Interviewer: The target is a thioesterase domain-containing protein from Alcaligenaceae: MVALPTRFNERQSLMNSSHLVPDGFAPIFMVEPFTTMIGPIYSKPDGANLFRLGFRVSQEHLNIERVVHGGMLSTVADQAIGVNVAHANNQTNDVLTMHLSVDFISPAVLGDWVEASVSLSKVSGRVRFGNCELRVGDRLVLKASAIFAARVHKDR

The starting binder is a nanobody: QVQLVESGGGSVQAGGSLRLSCAASGSGVKLYIFGWFRQAPGKEREGVAALLTDDGSTYYANSVKGRFTVSLDNAKNTVYLQMNSLKPEDTALYYCAASSKRRRYLFGENTFDYWGQGTQVTVSA

Here is the predicted structure of the unmutated complex.
Amino acid sequence: MVALPTRFNERQSLMNSSHLVPDGFAPIFMVEPFTTMIGPIYSKPDGANLFRLGFRVSQEHLNIERVVHGGMLSTVADQAIGVNVAHANNQTNDVLTMHLSVDFISPAVLGDWVEASVSLSKVSGRVRFGNCELRVGDRLVLKASAIFAARVHKDR
Amino acid sequence: QVQLVESGGGSVQAGGSLRLSCAASGSGVKLYIFGWFRQAPGKEREGVAALLTDDGSTYYANSVKGRFTVSLDNAKNTVYLQMNSLKPEDTALYYCAASSKRRRYLFGENTFDYWGQGTQVTVSA
């Protein structure tokens, strides 16, 4: 029997019935330290050129009131819109957040599965626009809009 | 059609090293991302490492940082995974994967269009 490492213990916790990941979502492995720290984050195709993100609320996500910290929700909103803006039109661009507007509608709590769905408004040129909603089931948790600066890579 | 063929798997004792290779072949398709995944018995497949062909940027799962190194030989169109300081927990079937789409921010299984057959790595205590 292979000994169970610390990461396996974290995965086992995520596989418990209260931590099941909905069908079609796969974990992303982290490409940056901040996303790794708040993760695991999951992704699923959401139509032709969009990606839906999701995460299971854990203790590390909670504020002093024991609901998901507004910063955590804002981070997921920023990531969701940014990933989609960066990959729009089947292309890849470096993007930087210029603006993020967030309306916090209702709380999310320990054990909730939070999904971010994205719609894109303008995805050409150097200034790009997108929106997302975060939901637990049918309940709206957050709505956001964002503006990104994009840099097109020449190695096409 | 893109084909990915892994090699270099085997058995090694804890603390040892192995180097996996993944040769990519196929006409007419540029590959922008290479990735390594692994699947231990009874577990879900997980990402291990990724490499962007645009600028050579590399990314690693926390469990392998400092021990594993991914690299690319453009001339041979072959990606490598150097695995050092191996632990029994690294025992798994290792898969090479590639994407023909440019992506910089999302490296999960749904990122990759092409997959190899896998090569077994077994690390004994």
């Amino acid at each position: 029997m292979v000994a169970l490492p610390t990461r396996f213990n974290e995965r086992q916790s995520l596989m418990n019935s209260s931590h099941l990941v909905p069908d079609g979502f796969a974990p992303i492995f982290m490409v940056e330290p901040f996303t790794t720290m708040i993760g695991p984050i999951y992704s699923k195709p959401d139509g032709a050129n969009l990606f839906r993100l999701g995460f299971r609320v854990s203790q590390e996500h909670l504020n002093i009131e024991r609901v998901v910290h507004g910063g955590m929700l804002s981070t997921v909103a920023d990531q969701a819109i940014g990933v989609n803006v960066a990959h729009a039109n089947n292309q890849t661009n470096d993007v930087l957040t210029m603006h993020l507007s967030v309306d916090f509608i209702s709380p999310a709590v320990l054990g909730d599965w939070v999904e971010a769905s994205v719609s894109l408004s303008k995805v050409s040129g150097r200034v790009r626009f997108g929106n997302c909603e975060l939901r637990v089931g049918d309940r709206l948790v957050l709505k956001a809009s964002a503006i990104f600066a994009a840099r097109v890579h020449k190695d096409r | 059609q893109v084909q990915l063929v892994e090699s270099g798997g085997g058995s090694v004792q804890a603390g040892g090293s192995l180097r996996l290779s993944c040769a990519a072949s196929g006409s007419g398709v540029k590959l922008y991302i290479f990735g390594w995944f692994r699947q231990a018995p009874g577990k879900e497949r997980e990402g291990v490492a990724a490499l962007l062909t645009d600028d050579g940027s590399t990314y690693y799962a926390n469990s392998v940082k400092g021990r594993f190194t991914v690299s690319l030989d453009n001339a041979k169109n072959t990606v490598y995974l150097q695995m050092n300081s191996l632990k029994p927990e690294d025992t798994a079937l290792y898969y090479c994967a590639a994407s023909s789409k440019r992506r910089r921010y999302l490296f999960g299984e749904n990122t990759f269009d092409y997959w190899g057959q896998g090569t077994q790595v077994t690390v004994s205590a």

Where do they meet?

Designer: Mainly at the binder's CDR3, which lies against target loop residues I28 and F29, strand residues S43, F51 and D94, and helix residues V83, A86 and H87. Numbering is sequential along each chain, not an antibody scheme. All structures and binding effects here are predicted rather than measured.

Interviewer: The first candidate is K30I, in CDR1. The lysine has no stable contact with the target. What happens?

Designer: It is far inferior to the start by the score, and its pose is uncertain. The contacts don't explain why.

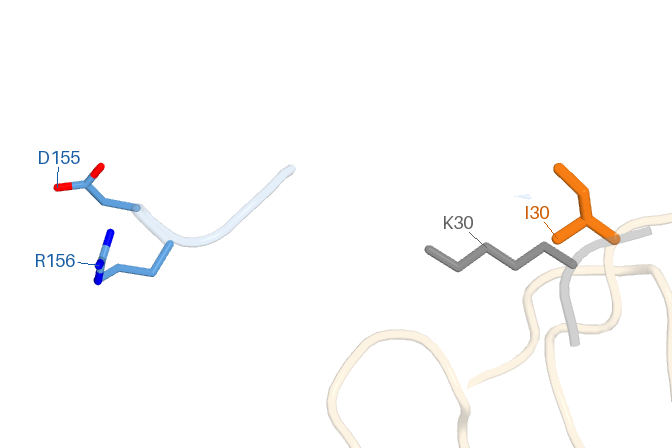
K30I near target D155 and R156, with the old side chain gray, the new one orange and target residues blue. Throughout, dashed lines are the polar contacts of just the one model drawn; only those that persist from model to model count as bonds in the text.

Interviewer: What about Y59L+R103D? Y59, in CDR2, grazes target M30, while R103, in CDR3, rests on target F51 and H87.

Designer: The pair is inferior by the score, with no reliable placement. Aspartate may be too short and polar for that aromatic patch, but either substitution could be responsible.

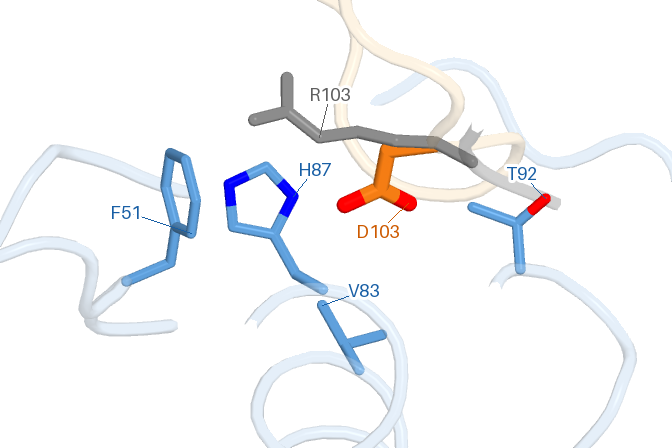
R103D with target F51, V83, H87 and T92.

Interviewer: And A50V+N110T? A50, in CDR2, brushes target F29. N110, in CDR3, hydrogen-bonds to the target's S43 backbone and lies against P45.

Designer: By the score this is inferior, and the binding mode is unclear. Threonine may not reach that backbone, or valine may crowd its surroundings.

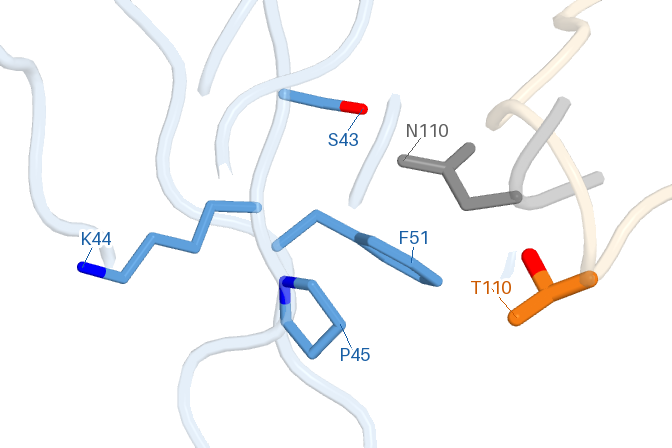
N110T with target S43, K44, P45 and F51.

Interviewer: Take R102K+L106Q, both in CDR3. R102 leans on target T92, and L106 nestles among target I28, S43, F51 and V83.

Designer: That candidate is far inferior by the score and has no dependable pose. A polar amide in a largely hydrophobic pocket is a plausible cause, though the lysine could contribute.

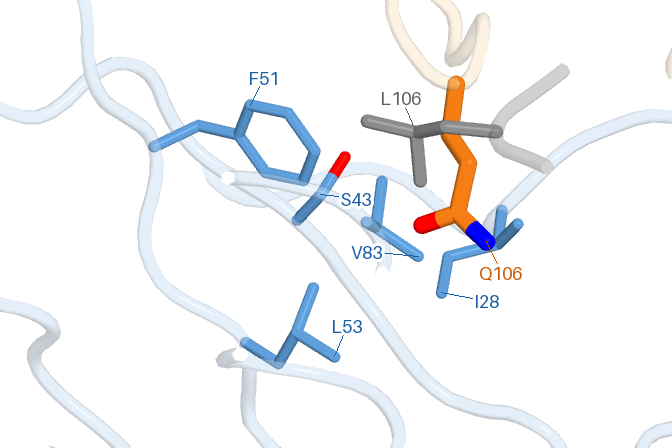
L106Q among target I28, S43, F51, L53 and V83.

Interviewer: How does Y59R fare, replacing the tyrosine that grazes target M30?

Designer: It is superior by the score and becomes the current lead. R59 sits firmly against M30, and the binder's L106 adds contact with target H87. Arginine's long, flexible chain probably fits alongside methionine more easily than a rigid ring does.

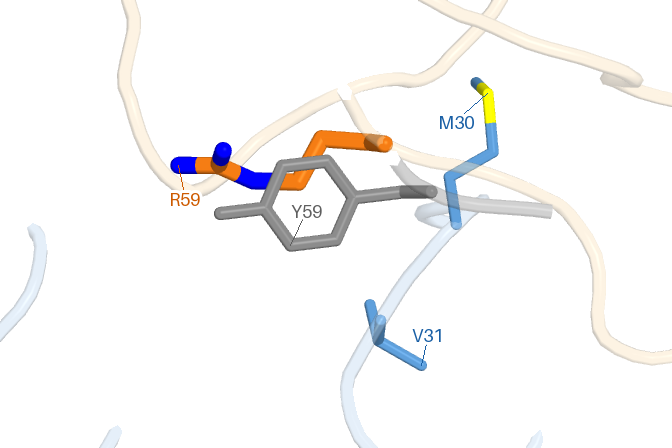
Y59R beside target M30 and V31.

Interviewer: Now R103H+R104Y. R103 lies on target F51 and H87. R104 touches target T92, forms a salt bridge with D94 and hydrogen-bonds through its own backbone to H87.

Designer: Against the current lead it is far inferior by the score, with no clear docking. Tyrosine cannot form that salt bridge, which may matter, although the histidine's effect isn't separable.

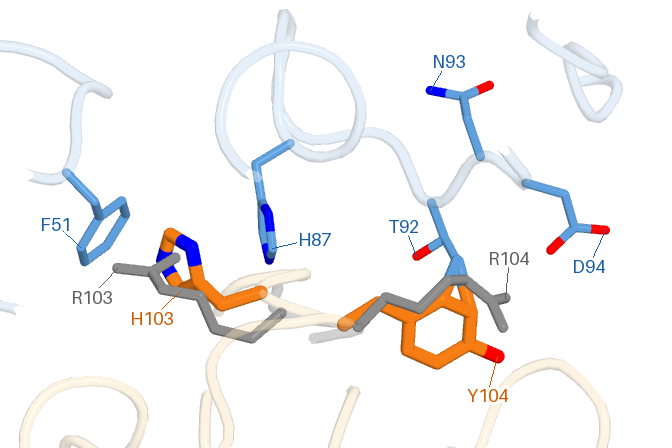
R103H+R104Y with target F51, H87, T92, N93 and D94.

Interviewer: What of D54G+E109T? D54, in CDR2, skims target T92, and E109, in CDR3, skims target A26.

Designer: This pair is superior by the score, so both substitutions carry forward. G54 makes a backbone-to-backbone hydrogen bond with target R156, T109 still only skims A26, and the binder's R102 loses its packing against T92. Glycine may let the loop approach more closely, but removing either negative charge could also help.

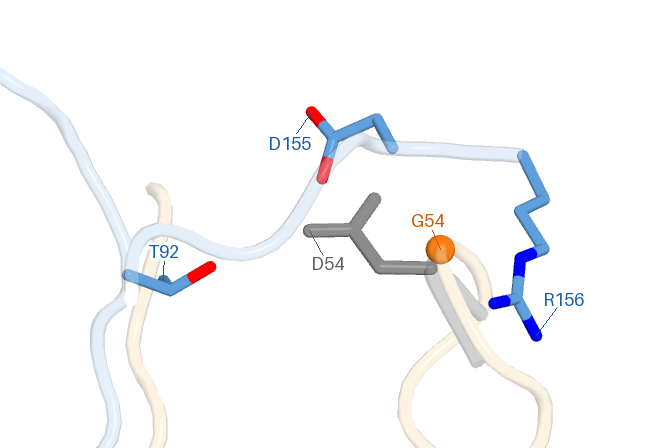
D54G near target T92, D155 and R156.

Interviewer: Consider I33T+R103W. I33, in CDR1, has no lasting target contact, and R103 now rests only on target F51.

Designer: Superior by the score, this becomes the current lead. W103 covers both F51 and H87, while T33 makes no lasting contact. The binder's R102 gains a backbone hydrogen bond to target N90 and packs against Q91 and T92, though R104 loses contact with target T92 and H153. A broad indole plausibly suits the aromatic patch, but the threonine may contribute indirectly.

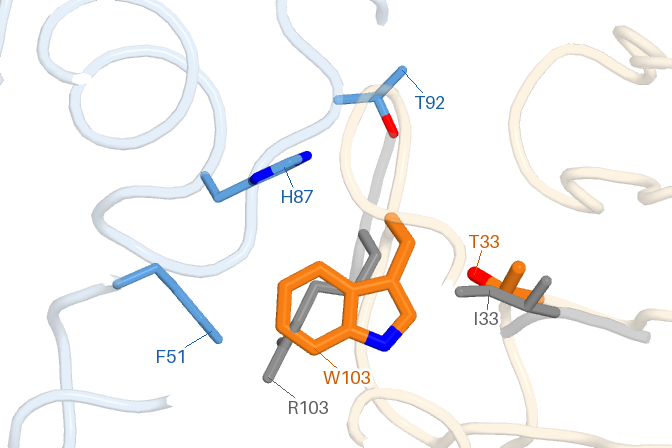
I33T+R103W with target F51, H87 and T92.

Interviewer: And D55N+F107G? In CDR2, D55's backbone hydrogen-bonds to target R156. In CDR3, F107 pairs backbones with target F29 and leans on M30.

Designer: The result is far inferior by the score, and no trustworthy pose emerges. Glycine removes a hydrophobic ring and may loosen the loop, while asparagine removes a negative charge near R156. Either could hurt.

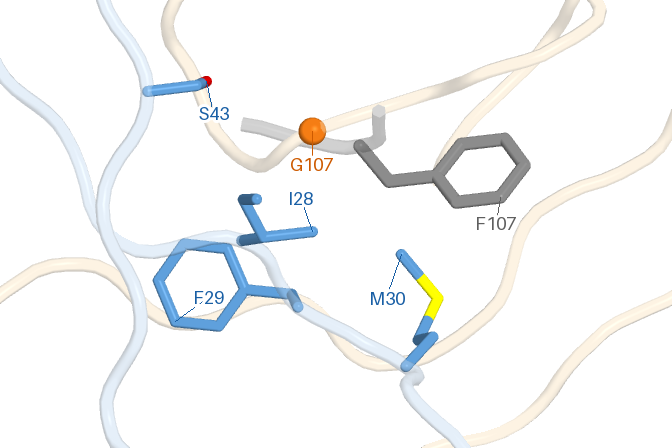
F107G laid onto the earlier design's pose, with target I28, F29, M30 and S43.

Interviewer: Next comes S100F+N110S, in CDR3. S100 lightly touches target N90. N110 now hydrogen-bonds to the target backbone at G24 and S43 and lies against A26.

Designer: By the score, it is far inferior. F100 still only grazes N90, and S110 touches target P45 without those hydrogen bonds. Elsewhere, the binder's G54 loses its bond to R156, framework E46 leaves target F29 as F107 gains it, and R102 trades packing on N90 for a backbone bond to T92. Serine is probably too short to bridge the site, though the bulky phenylalanine may also shift the loop.

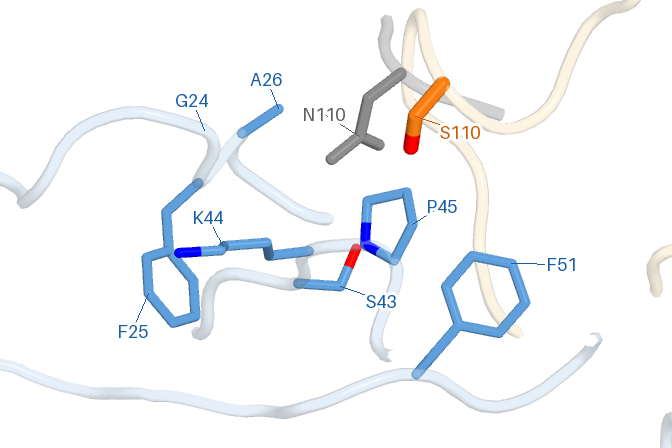
N110S with target G24, A26, S43 and P45.

Interviewer: What does K101L+R102L do in CDR3? K101 brushes target N90. R102 hydrogen-bonds with N90, lies along N90, Q91 and T92, and forms a salt bridge with target D155.

Designer: It too is far inferior by the score. L101 merely brushes target N49 and N90, and L102 keeps only T92. The binder also loses the hydrogen bonds from G54 to R156 and from R104 to target N93. Leucine's nonpolar side chain likely suits this polar loop poorly, though neither substitution is isolated.

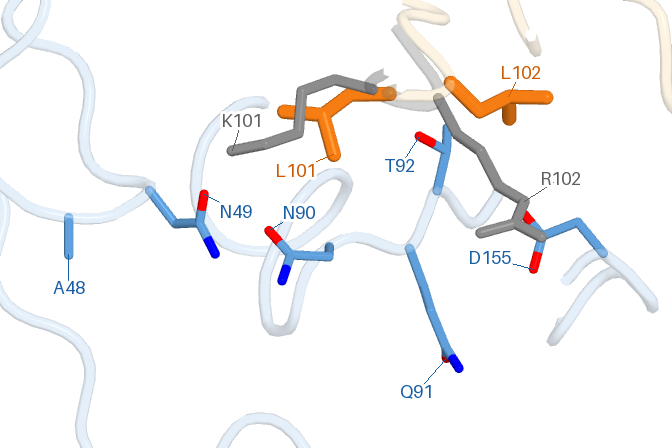
K101L+R102L with target N49, N90, Q91, T92 and D155.

Interviewer: How about R104H alone? The arginine bonds to target H87 through its backbone, reaches the target's N93 backbone and pairs with D94.

Designer: That single substitution makes the candidate far inferior by the score, with an unresolved pose. Histidine is shorter and mostly neutral, so it probably cannot engage N93 and D94 as arginine does.

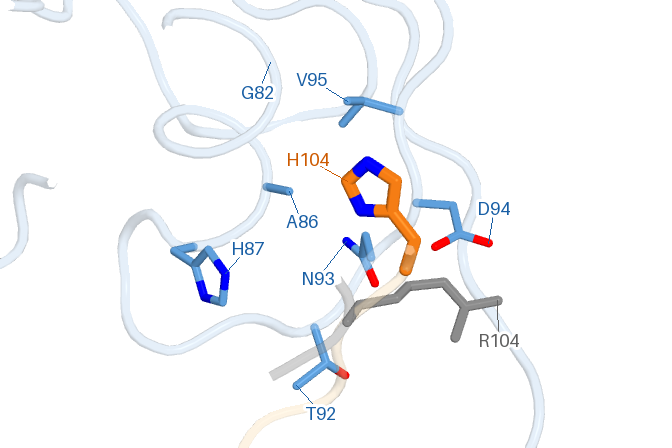
R104H with target H87, T92, N93 and D94.

Interviewer: And R104L+N110E, replacing that arginine and the asparagine that bonds to target G24 and S43?

Designer: Again the candidate is far inferior by the score and cannot be placed reliably. Leucine offers D94 no charge, and glutamate lacks asparagine's side-chain hydrogen-bond donor. Both losses may count.

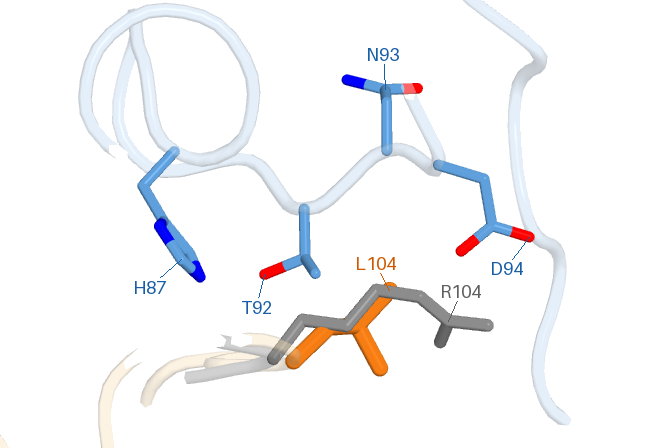
R104L with target H87, T92, N93 and D94.

Interviewer: What about T109E+N110E? T109 grazes target A26 and F29, and N110 holds those same backbone bonds.

Designer: This is far inferior by the score, leaving the pose in doubt. Neighboring carboxylates may be unwelcome beside the target's backbone carbonyls, even with R104 intact.

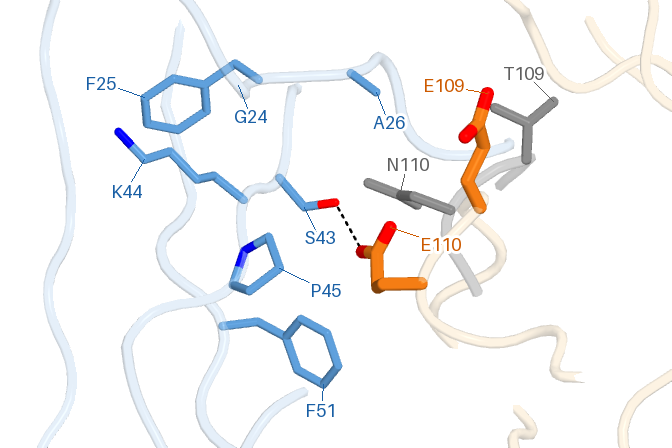
T109E+N110E with target G24, F25, A26 and S43.

Interviewer: And D55T+K101L, where D55's backbone bonds to target R156 and K101 brushes target N90?

Designer: It comes out far inferior by the score, without a convincing pose. A backbone bond and a glancing contact don't readily explain that, though the lost charges or altered loop shapes might.

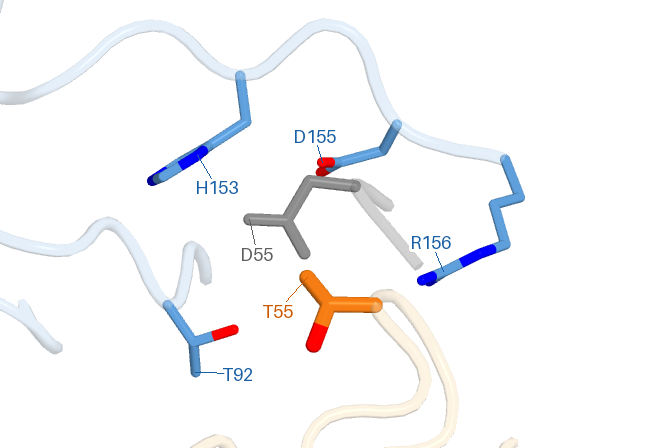
D55T near target T92, H153, D155 and R156.

Interviewer: Which design is best overall?

Designer: The one carrying I33T+D54G+Y59R+R103W+E109T. It is far superior to the start by the score, and its interface is predicted with confidence: QVQLVESGGGSVQAGGSLRLSCAASGSGVKLYTFGWFRQAPGKEREGVAALLTGDGSTRYANSVKGRFTVSLDNAKNTVYLQMNSLKPEDTALYYCAASSKRWRYLFGTNTFDYWGQGTQVTVSA

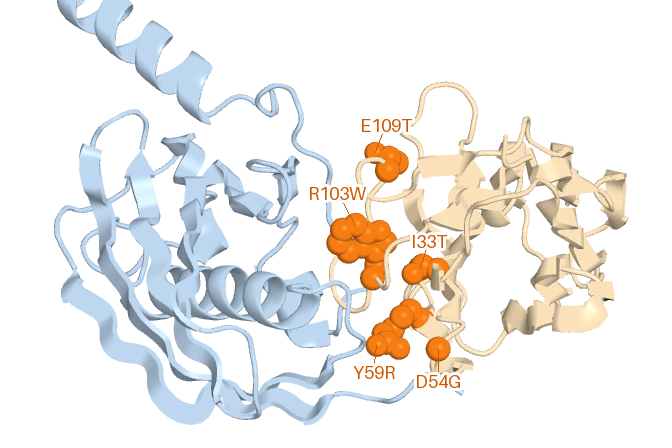
The final complex, target pale blue and binder pale orange, with side chains that differ from the start as orange spheres.

Interviewer: So what does this target want from a binder?

Designer: The predictions favor a CDR3 with hydrophobic packing flanked by polar anchors. W103 covers target F51 and H87, Y105 lies against V83, A86, H87 and V95, L106 sits among I28, F51 and V83, and F107 meets F29 and M30. Long, positive side chains at binder positions 102 and 104 reach target D155 and D94, while the amide of N110 bonds to the target backbone at G24 and S43. In CDR2, they favor arginine at 59 against target M30, with G54 and D55 presenting backbone to R156.

They argue against replacing R104 or K30, each of which fares badly even as a lone substitution. Acidic residues at 103 or 110, a polar residue at 106, glycine at 107 and leucine at 101 or 102 also look unfavorable, though that evidence comes only from paired substitutions.